Mutating a nanobody against a bacterial helix-turn-helix protein

The target was a bacterial protein containing a helix-turn-helix conjugative transposon-like domain, and the sequence may cover only that domain. The site combined largely hydrophobic helical surfaces with loops near both ends of the chain.

Target: MTTKKFDSDFDERGLLPYPVIVAATKGDPDAMKIVLQNYDAQIAALSVRKYRDERGNTYFGIDEDIRDRLRSRLIRAVLDFQF

Starting nanobody: QVQLQESGGGLVQAGGSLRLSCAASGSLSSLSIVGWYRQAPGKQRELLASILGFPMIEYADSVKDRFTISRDNAKNTVYLQINSLKPEDTAVYYCNSRSIADDDPTEKYWGQGTQVTVSS

Here is the predicted structure of the unmutated complex.
């Protein structure tokens, strides 16, 4: 393992590489895709809604409108990472 | 609801260092954005550094060589290491947080601030 100043690389904590982060904030579409994929599970979890069927039973499913909105918000937040 | 509390400020001589802490009372999600700001008397509050969840980090050009932002998810705390301090760094330092998952993703929650005073 190299020194801590190079620890922006992927490690057992699952952190995004620093070069990917920098490129995504500058609008690189391939880097942005990697960032979005890293958040997919978190976005999906926040997009779960409780539904009822015609018999009154509850079930859980992904609300695609919420998921799309959260993905769009994440993209904007990444692009707004500029000073 | 997230409440933030800054700490770690104080009086320090020029050339010294401090580590500021921004502790959250609730869980900070990977979709929370935390920013560090400062405001000197008579000046506008200026953004110094920002961090999103898994660390997406940006710095203001004026401080990028001397300041380091980091996040400890286990402690719900964001740090700002401020090195090579100069008298012009004297200010109240604030953190804020917002989450893109909130009903209003632009709503920011601010801490109360911590004073940093750099003597020559």
């Amino acid at each position: 393992m190299t020194t801590k100043k190079f620890d922006s690389d992927f490690d057992e904590r699952g952190l995004l590489p620093y070069p990917v982060i920098v490129a995504a904030t500058k609008g690189d579409p391939d880097a942005m895709k990697i960032v979005l994929q890293n958040y997919d599970a978190q976005i999906a979890a926040l997009s779960v809604r409780k539904y009822r069927d015609e018999r009154g039973n509850t079930y859980f499913g992904i609300d695609e409108d919420i998921r799309d909105r959260l993905r769009s918000r994440l993209i904007r937040a990444v692009l707004d990472f500029q000073f | 609801q997230v409440q933030l509390q800054e700490s770690g400020g104080g009086l320090v001589q020029a050339g010294g260092s401090l580590r500021l802490s921004c502790a959250a009372s609730g869980s900070l999600s990977s979709l929370s954005i935390v920013g560090w700001y400062r405001q000197a008397p008579g000046k506008q509050r200026e953004l110094l550094a920002s961090i999103l969840g898994f660390p997406m980090i940006e710095y203001a050009d004026s401080v990028k060589d001397r300041f380091t932002i980091s996040r400890d998810n286990a402690k719900n705390t964001v740090y700002l290491q401020i090195n090579s301090l100069k008298p012009e760094d004297t200010a109240v330092y604030y953190c804020n947080s917002r989450s893109i998952a909130d009903d209003d993703p632009t709503e920011k929650y601010w801490g109360q601030g911590t004073q940093v005073t750099v003597s020559s």

Nothing was assayed, and all structures and effects on binding are model predictions. Numbering is sequential along each chain, not an antibody scheme. Every mutation was in the nanobody, and each mutant was compared with the template, meaning the best design so far.

1. I33->P in CDR1 ranked worse. I33 had rested against target F81, and the mutant could not be placed reliably. Proline restricts the backbone and removes its NH, which may have distorted the loop.

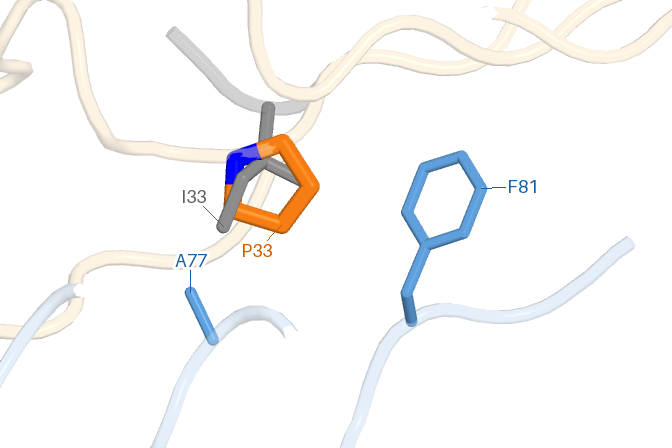
I33->P beside target A77 and F81, with the old side chain gray, the new one orange and target residues blue. Only one of the repeated predictions is pictured each time, with dashes for its possible hydrogen bonds; the text goes by what most predictions agree on, which may be fewer bonds.

2. F54->T in CDR2 ranked about the same. The phenylalanine had only grazed target Y39, and threonine grazed target L15, so the ring apparently contributed little. Elsewhere, binder S30 gained packing against target Q42, while binder I33 lost target F81.

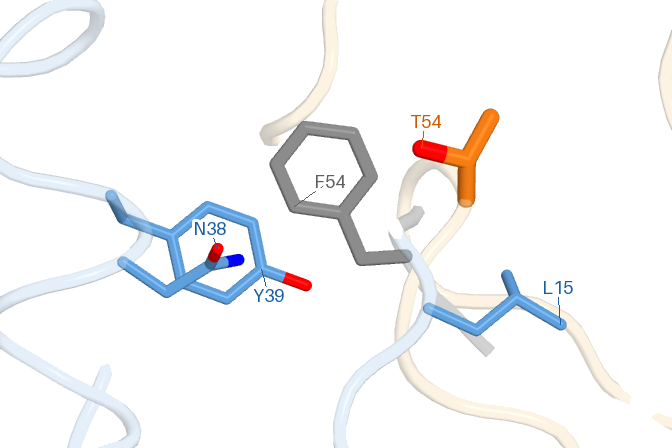
F54->T with target L15, N38 and Y39.

3. With S30->D in CDR1, predicted affinity was essentially unchanged. Aspartate kept serine's hydrogen bond to target Q42 and added packing there, while binder I33 again lost target F81. Either small polar residue seemed to suit the glutamine's amide.

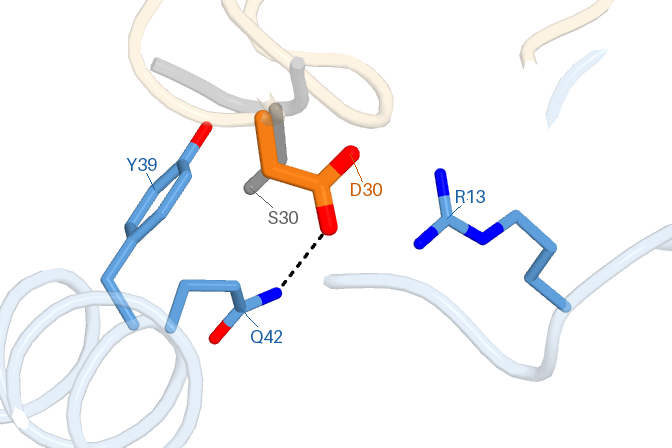
S30->D near target R13, Y39 and Q42.

4. A101->L in CDR3 was expected to reduce affinity. Alanine had lightly touched target L46, L70 and R73, and the mutant gave no dependable pose. Despite the hydrophobic neighbours, there may have been too little room for leucine.

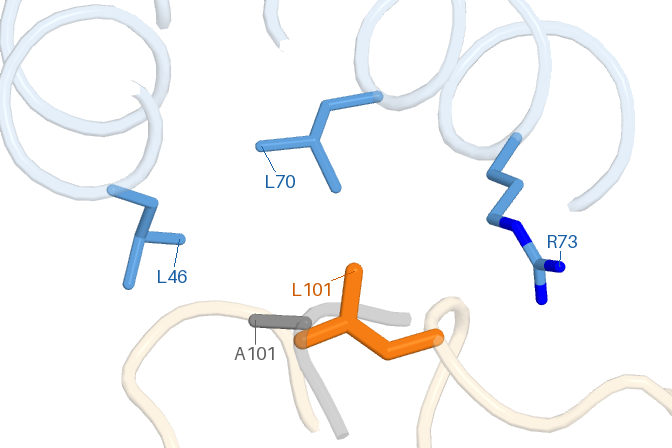
A101->L with target L46, L70 and R73.

5. L52->V in CDR2 ranked far worse. Leucine had lain against target L74 and F81, and the valine complex was too uncertain to interpret. The shorter, beta-branched side chain probably fitted that hydrophobic surface poorly.

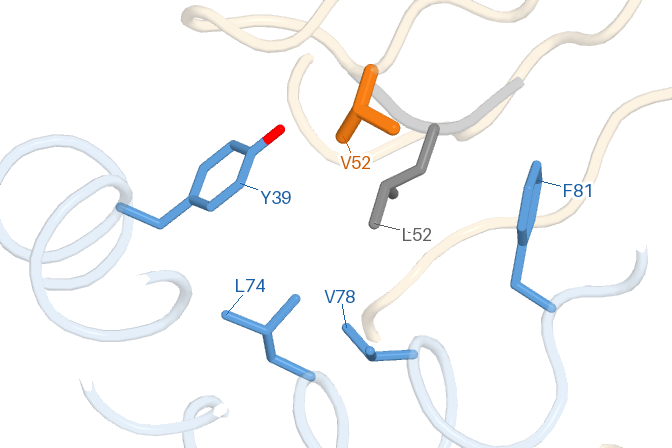
L52->V among target Y39, L74, V78 and F81.

6. G53->V in CDR2 plus P105->W in CDR3 ranked worse. Glycine had skimmed target Y39, and proline had leaned on target R73. No convincing pose emerged. Both mutations added bulk and changed backbone preferences, so either could have been responsible.

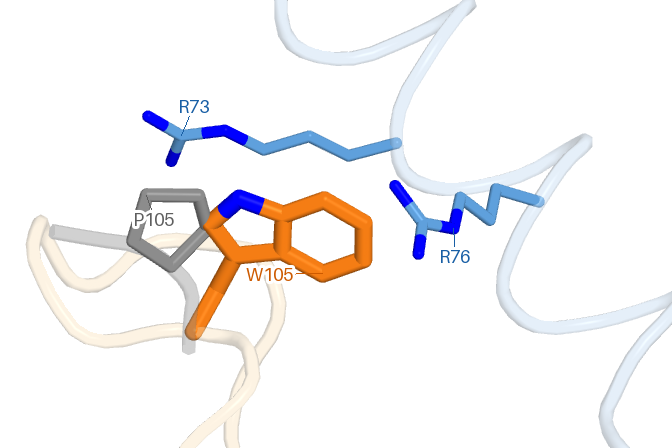
P105->W near target R73 and R76.

7. Combining S30->T in CDR1 with I100->R in CDR3 was expected to reduce affinity greatly. S30 had hydrogen-bonded to target Q42, while I100 had contacted target R73 and L74, with a backbone hydrogen bond to the former. The mutant's placement was unreliable. I suspect the positive charge introduced beside target R73, but neither mutation was tested alone.

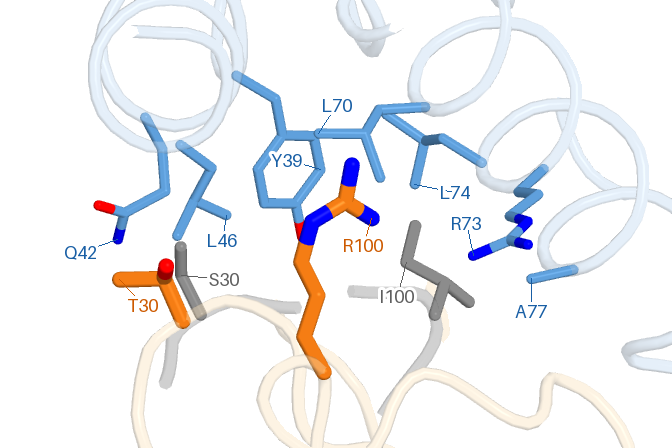
I100->R and S30->T laid onto the earlier design's pose, with target residues including Q42, R73 and L74.

8. Y59->E in CDR2 left the ranking about level. A glancing contact with target F83 gave way to a salt bridge with target R13, and binder S30 gained packing on target Q42. Exposed charge pairs often barely repay the cost of shedding water, which might explain the result.

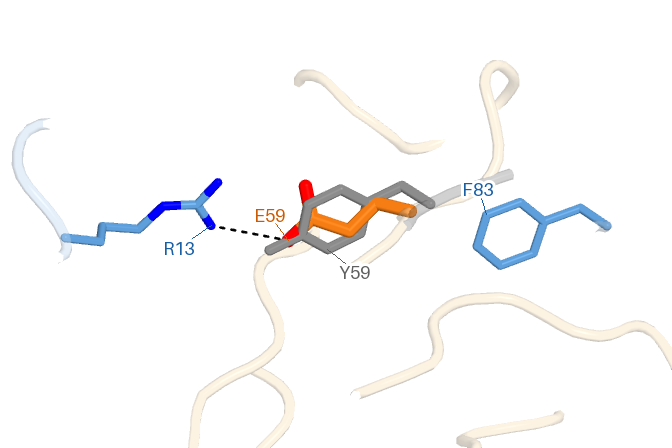
Y59->E with target R13 and F83, the old binder laid onto the new pose.

9. L31->M in CDR1 with S50->T in CDR2 made no appreciable difference to predicted affinity. Flexible methionine kept leucine's contacts with target Y39, Q42 and L46 and also reached target L74. Threonine sat against target F81 as serine had, while binder I33 lost that contact. The starting design remained the template.

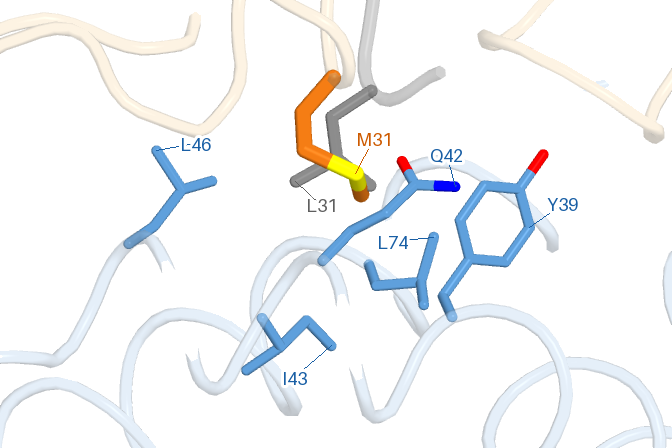
L31->M with target Y39, Q42, I43, L46 and L74.

10. Together, I51->V and L52->W in CDR2 ranked far worse. I51 had only brushed target F81, whereas L52 had nestled against target L74 and F81. The mutant found no credible placement. Alongside mutant 5, this suggested that position 52 needed leucine's particular shape, although I51->V may have contributed.

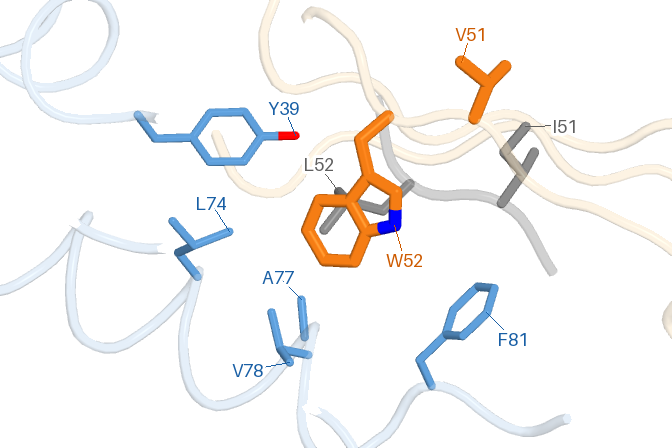
L52->W and I51->V with target Y39, L74, A77, V78 and F81.

11. P55->A in CDR2 with D103->E in CDR3 was expected to enhance affinity, and both mutations entered the template. Proline had rested on target L15, while alanine lay against target L16 and made a backbone-to-backbone hydrogen bond with it. Position 103 stayed at the fringe of target R73, and binder S30 gained packing on target Q42. Removing the proline ring plausibly freed the backbone to pair with the target loop, but the mutations were not separated.

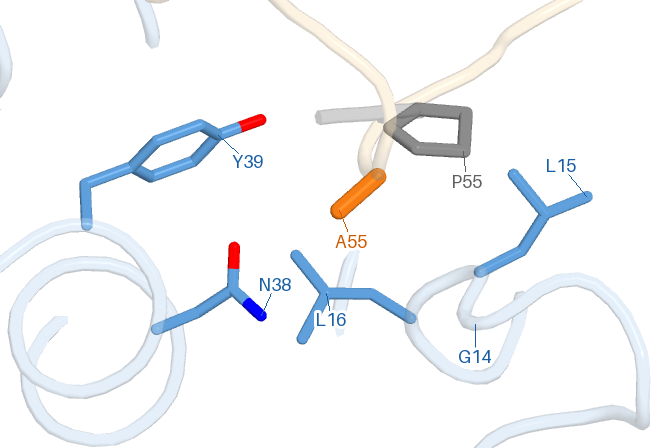
P55->A near target G14, L15 and L16, the old binder laid onto the new pose.

12. I33->P in CDR1 plus E58->K in CDR2 ranked far worse than the new template. I33 had been only lightly touching target A77 and F81, while E58 had lain across target I21, F81 and F83. No trustworthy pose remained. Since the proline had already ranked worse alone, the charge reversal could not be judged separately.

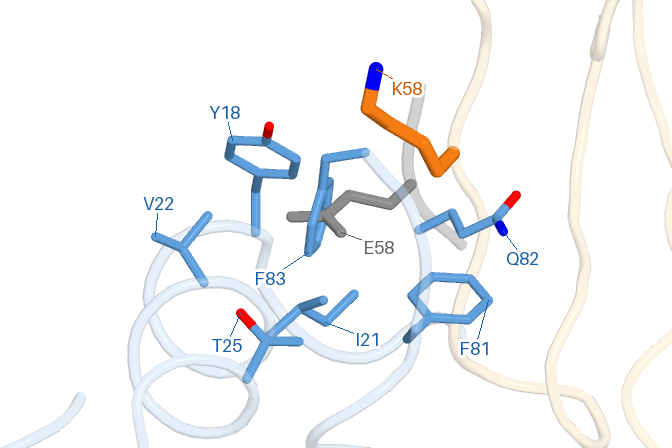
E58->K with target residues including I21, F81 and F83.

13. E58->N in CDR2 ranked better and became the template. Asparagine kept target F81 and F83 but lost target I21, while binder M56 gained target V35. A shorter, neutral side chain was probably easier to accommodate against these hydrophobic rings than a carboxylate.

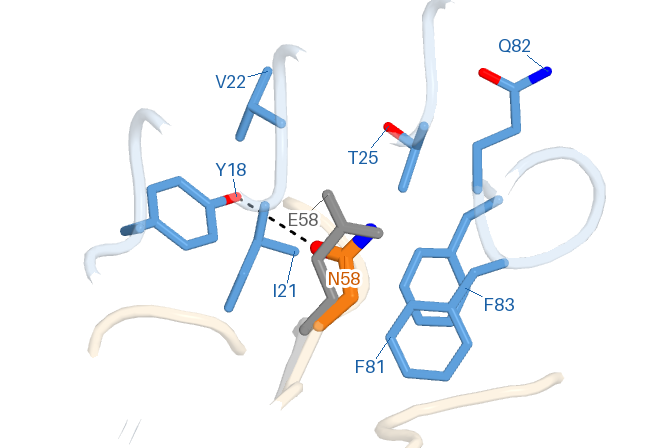
E58->N with target residues including I21, F81 and F83.

14. For I100->F with A101->L, both in CDR3, the prediction was a large reduction in affinity. I100 had engaged target R73 and L74, with A101 just touching target L46, L70 and R73. The mutant could not be positioned with confidence. Crowding seemed likely, but A101->L had already ranked worse alone, leaving phenylalanine's share unclear.

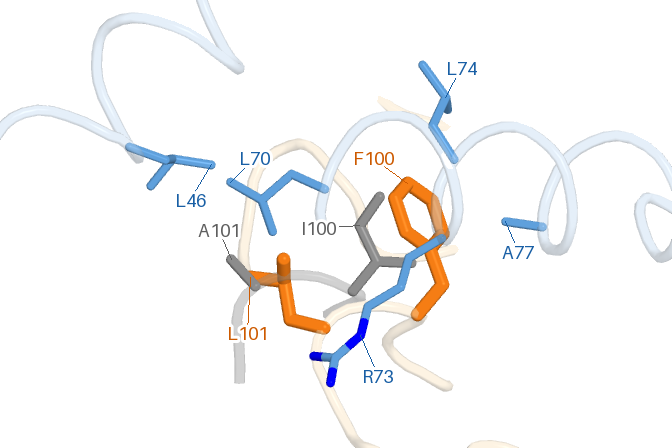
I100->F and A101->L with target L46, L70, R73, L74 and A77.

15. F54->D in CDR2 ranked roughly level, so the template stayed. Faint contacts with target G14, L15 and Y39 dwindled to L15 alone, and binder M56 lost target V35. As with threonine, the position appeared too peripheral for its chemistry to matter much.

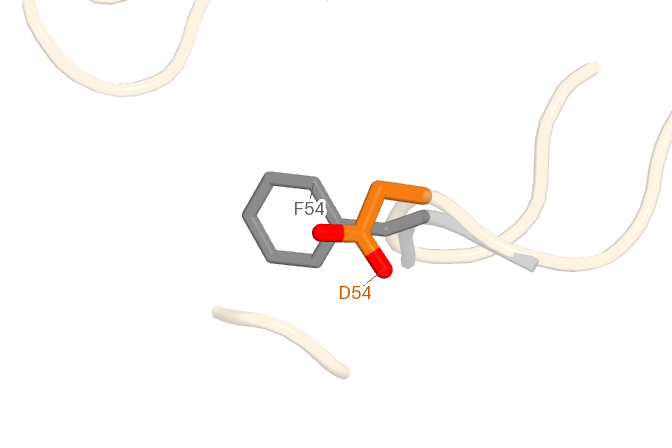
F54->D, with no target residue close enough to be drawn.

16. N58->A with Y59->R, both in CDR2, was expected to enhance affinity, and both were kept. Alanine retained target F81 and F83, while arginine, like tyrosine, only grazed F83. Binder framework residue L47 shifted from target F83 to Q82, binder L52 lost target F81, and binder M56 lost target V35. These contacts did not explain the gain. A methyl group may have suited the rings better than an amide, but neither mutation was isolated.

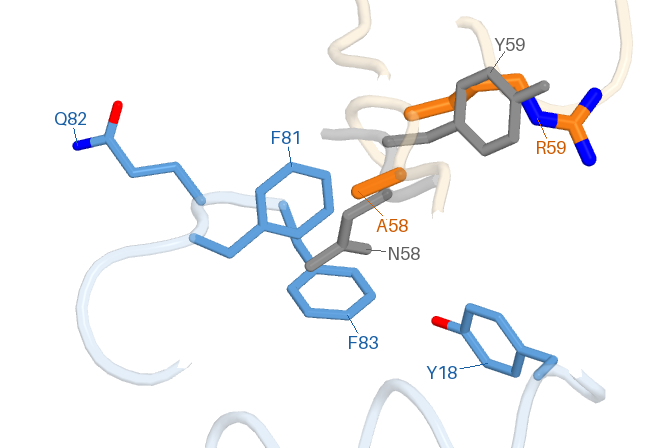
N58->A and Y59->R with target Y18, F81, Q82 and F83.

Mutant 16 was the best overall, carrying P55->A, E58->A, Y59->R and D103->E. It ranked far better than the start, and its predicted interface was moderately confident.

Final nanobody: QVQLQESGGGLVQAGGSLRLSCAASGSLSSLSIVGWYRQAPGKQRELLASILGFAMIARADSVKDRFTISRDNAKNTVYLQINSLKPEDTAVYYCNSRSIADEDPTEKYWGQGTQVTVSS

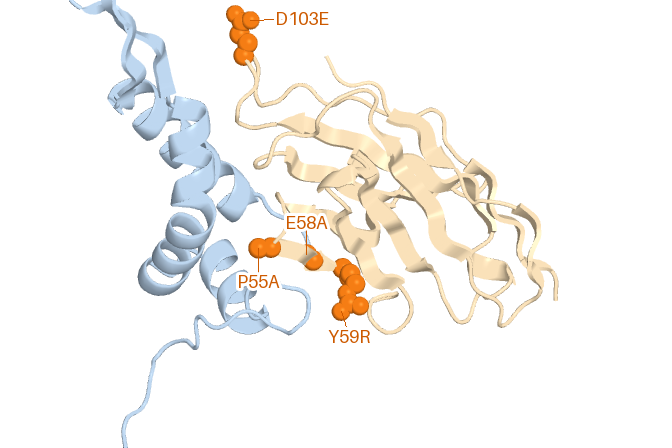
The final complex, with the target pale blue, the binder pale orange and side chains that differ from the start as orange spheres.

The predictions favored close-fitting hydrophobic side chains at the centre of the interface. Binder L31 covered target Y39, Q42 and L46, binder L52 met target Y39 and L74, and binder M56 met target I21, V78 and F81. Binder I100 rested on target R73 and L74, with binder P105 also against R73. Backbone hydrogen bonds linked binder A55 to target L16, binder L52 to target Y39, and binder I100 and D102 to target R73.

They also favored a small, neutral residue at binder position 58, facing target F81 and F83, and accepted serine or aspartate at 30 and polar replacements at 54. They argued against proline at 33, valine at 52 and leucine at 101. Bulky replacements at 52, 53, 100 and 105 also looked risky, though those appeared only in double mutants.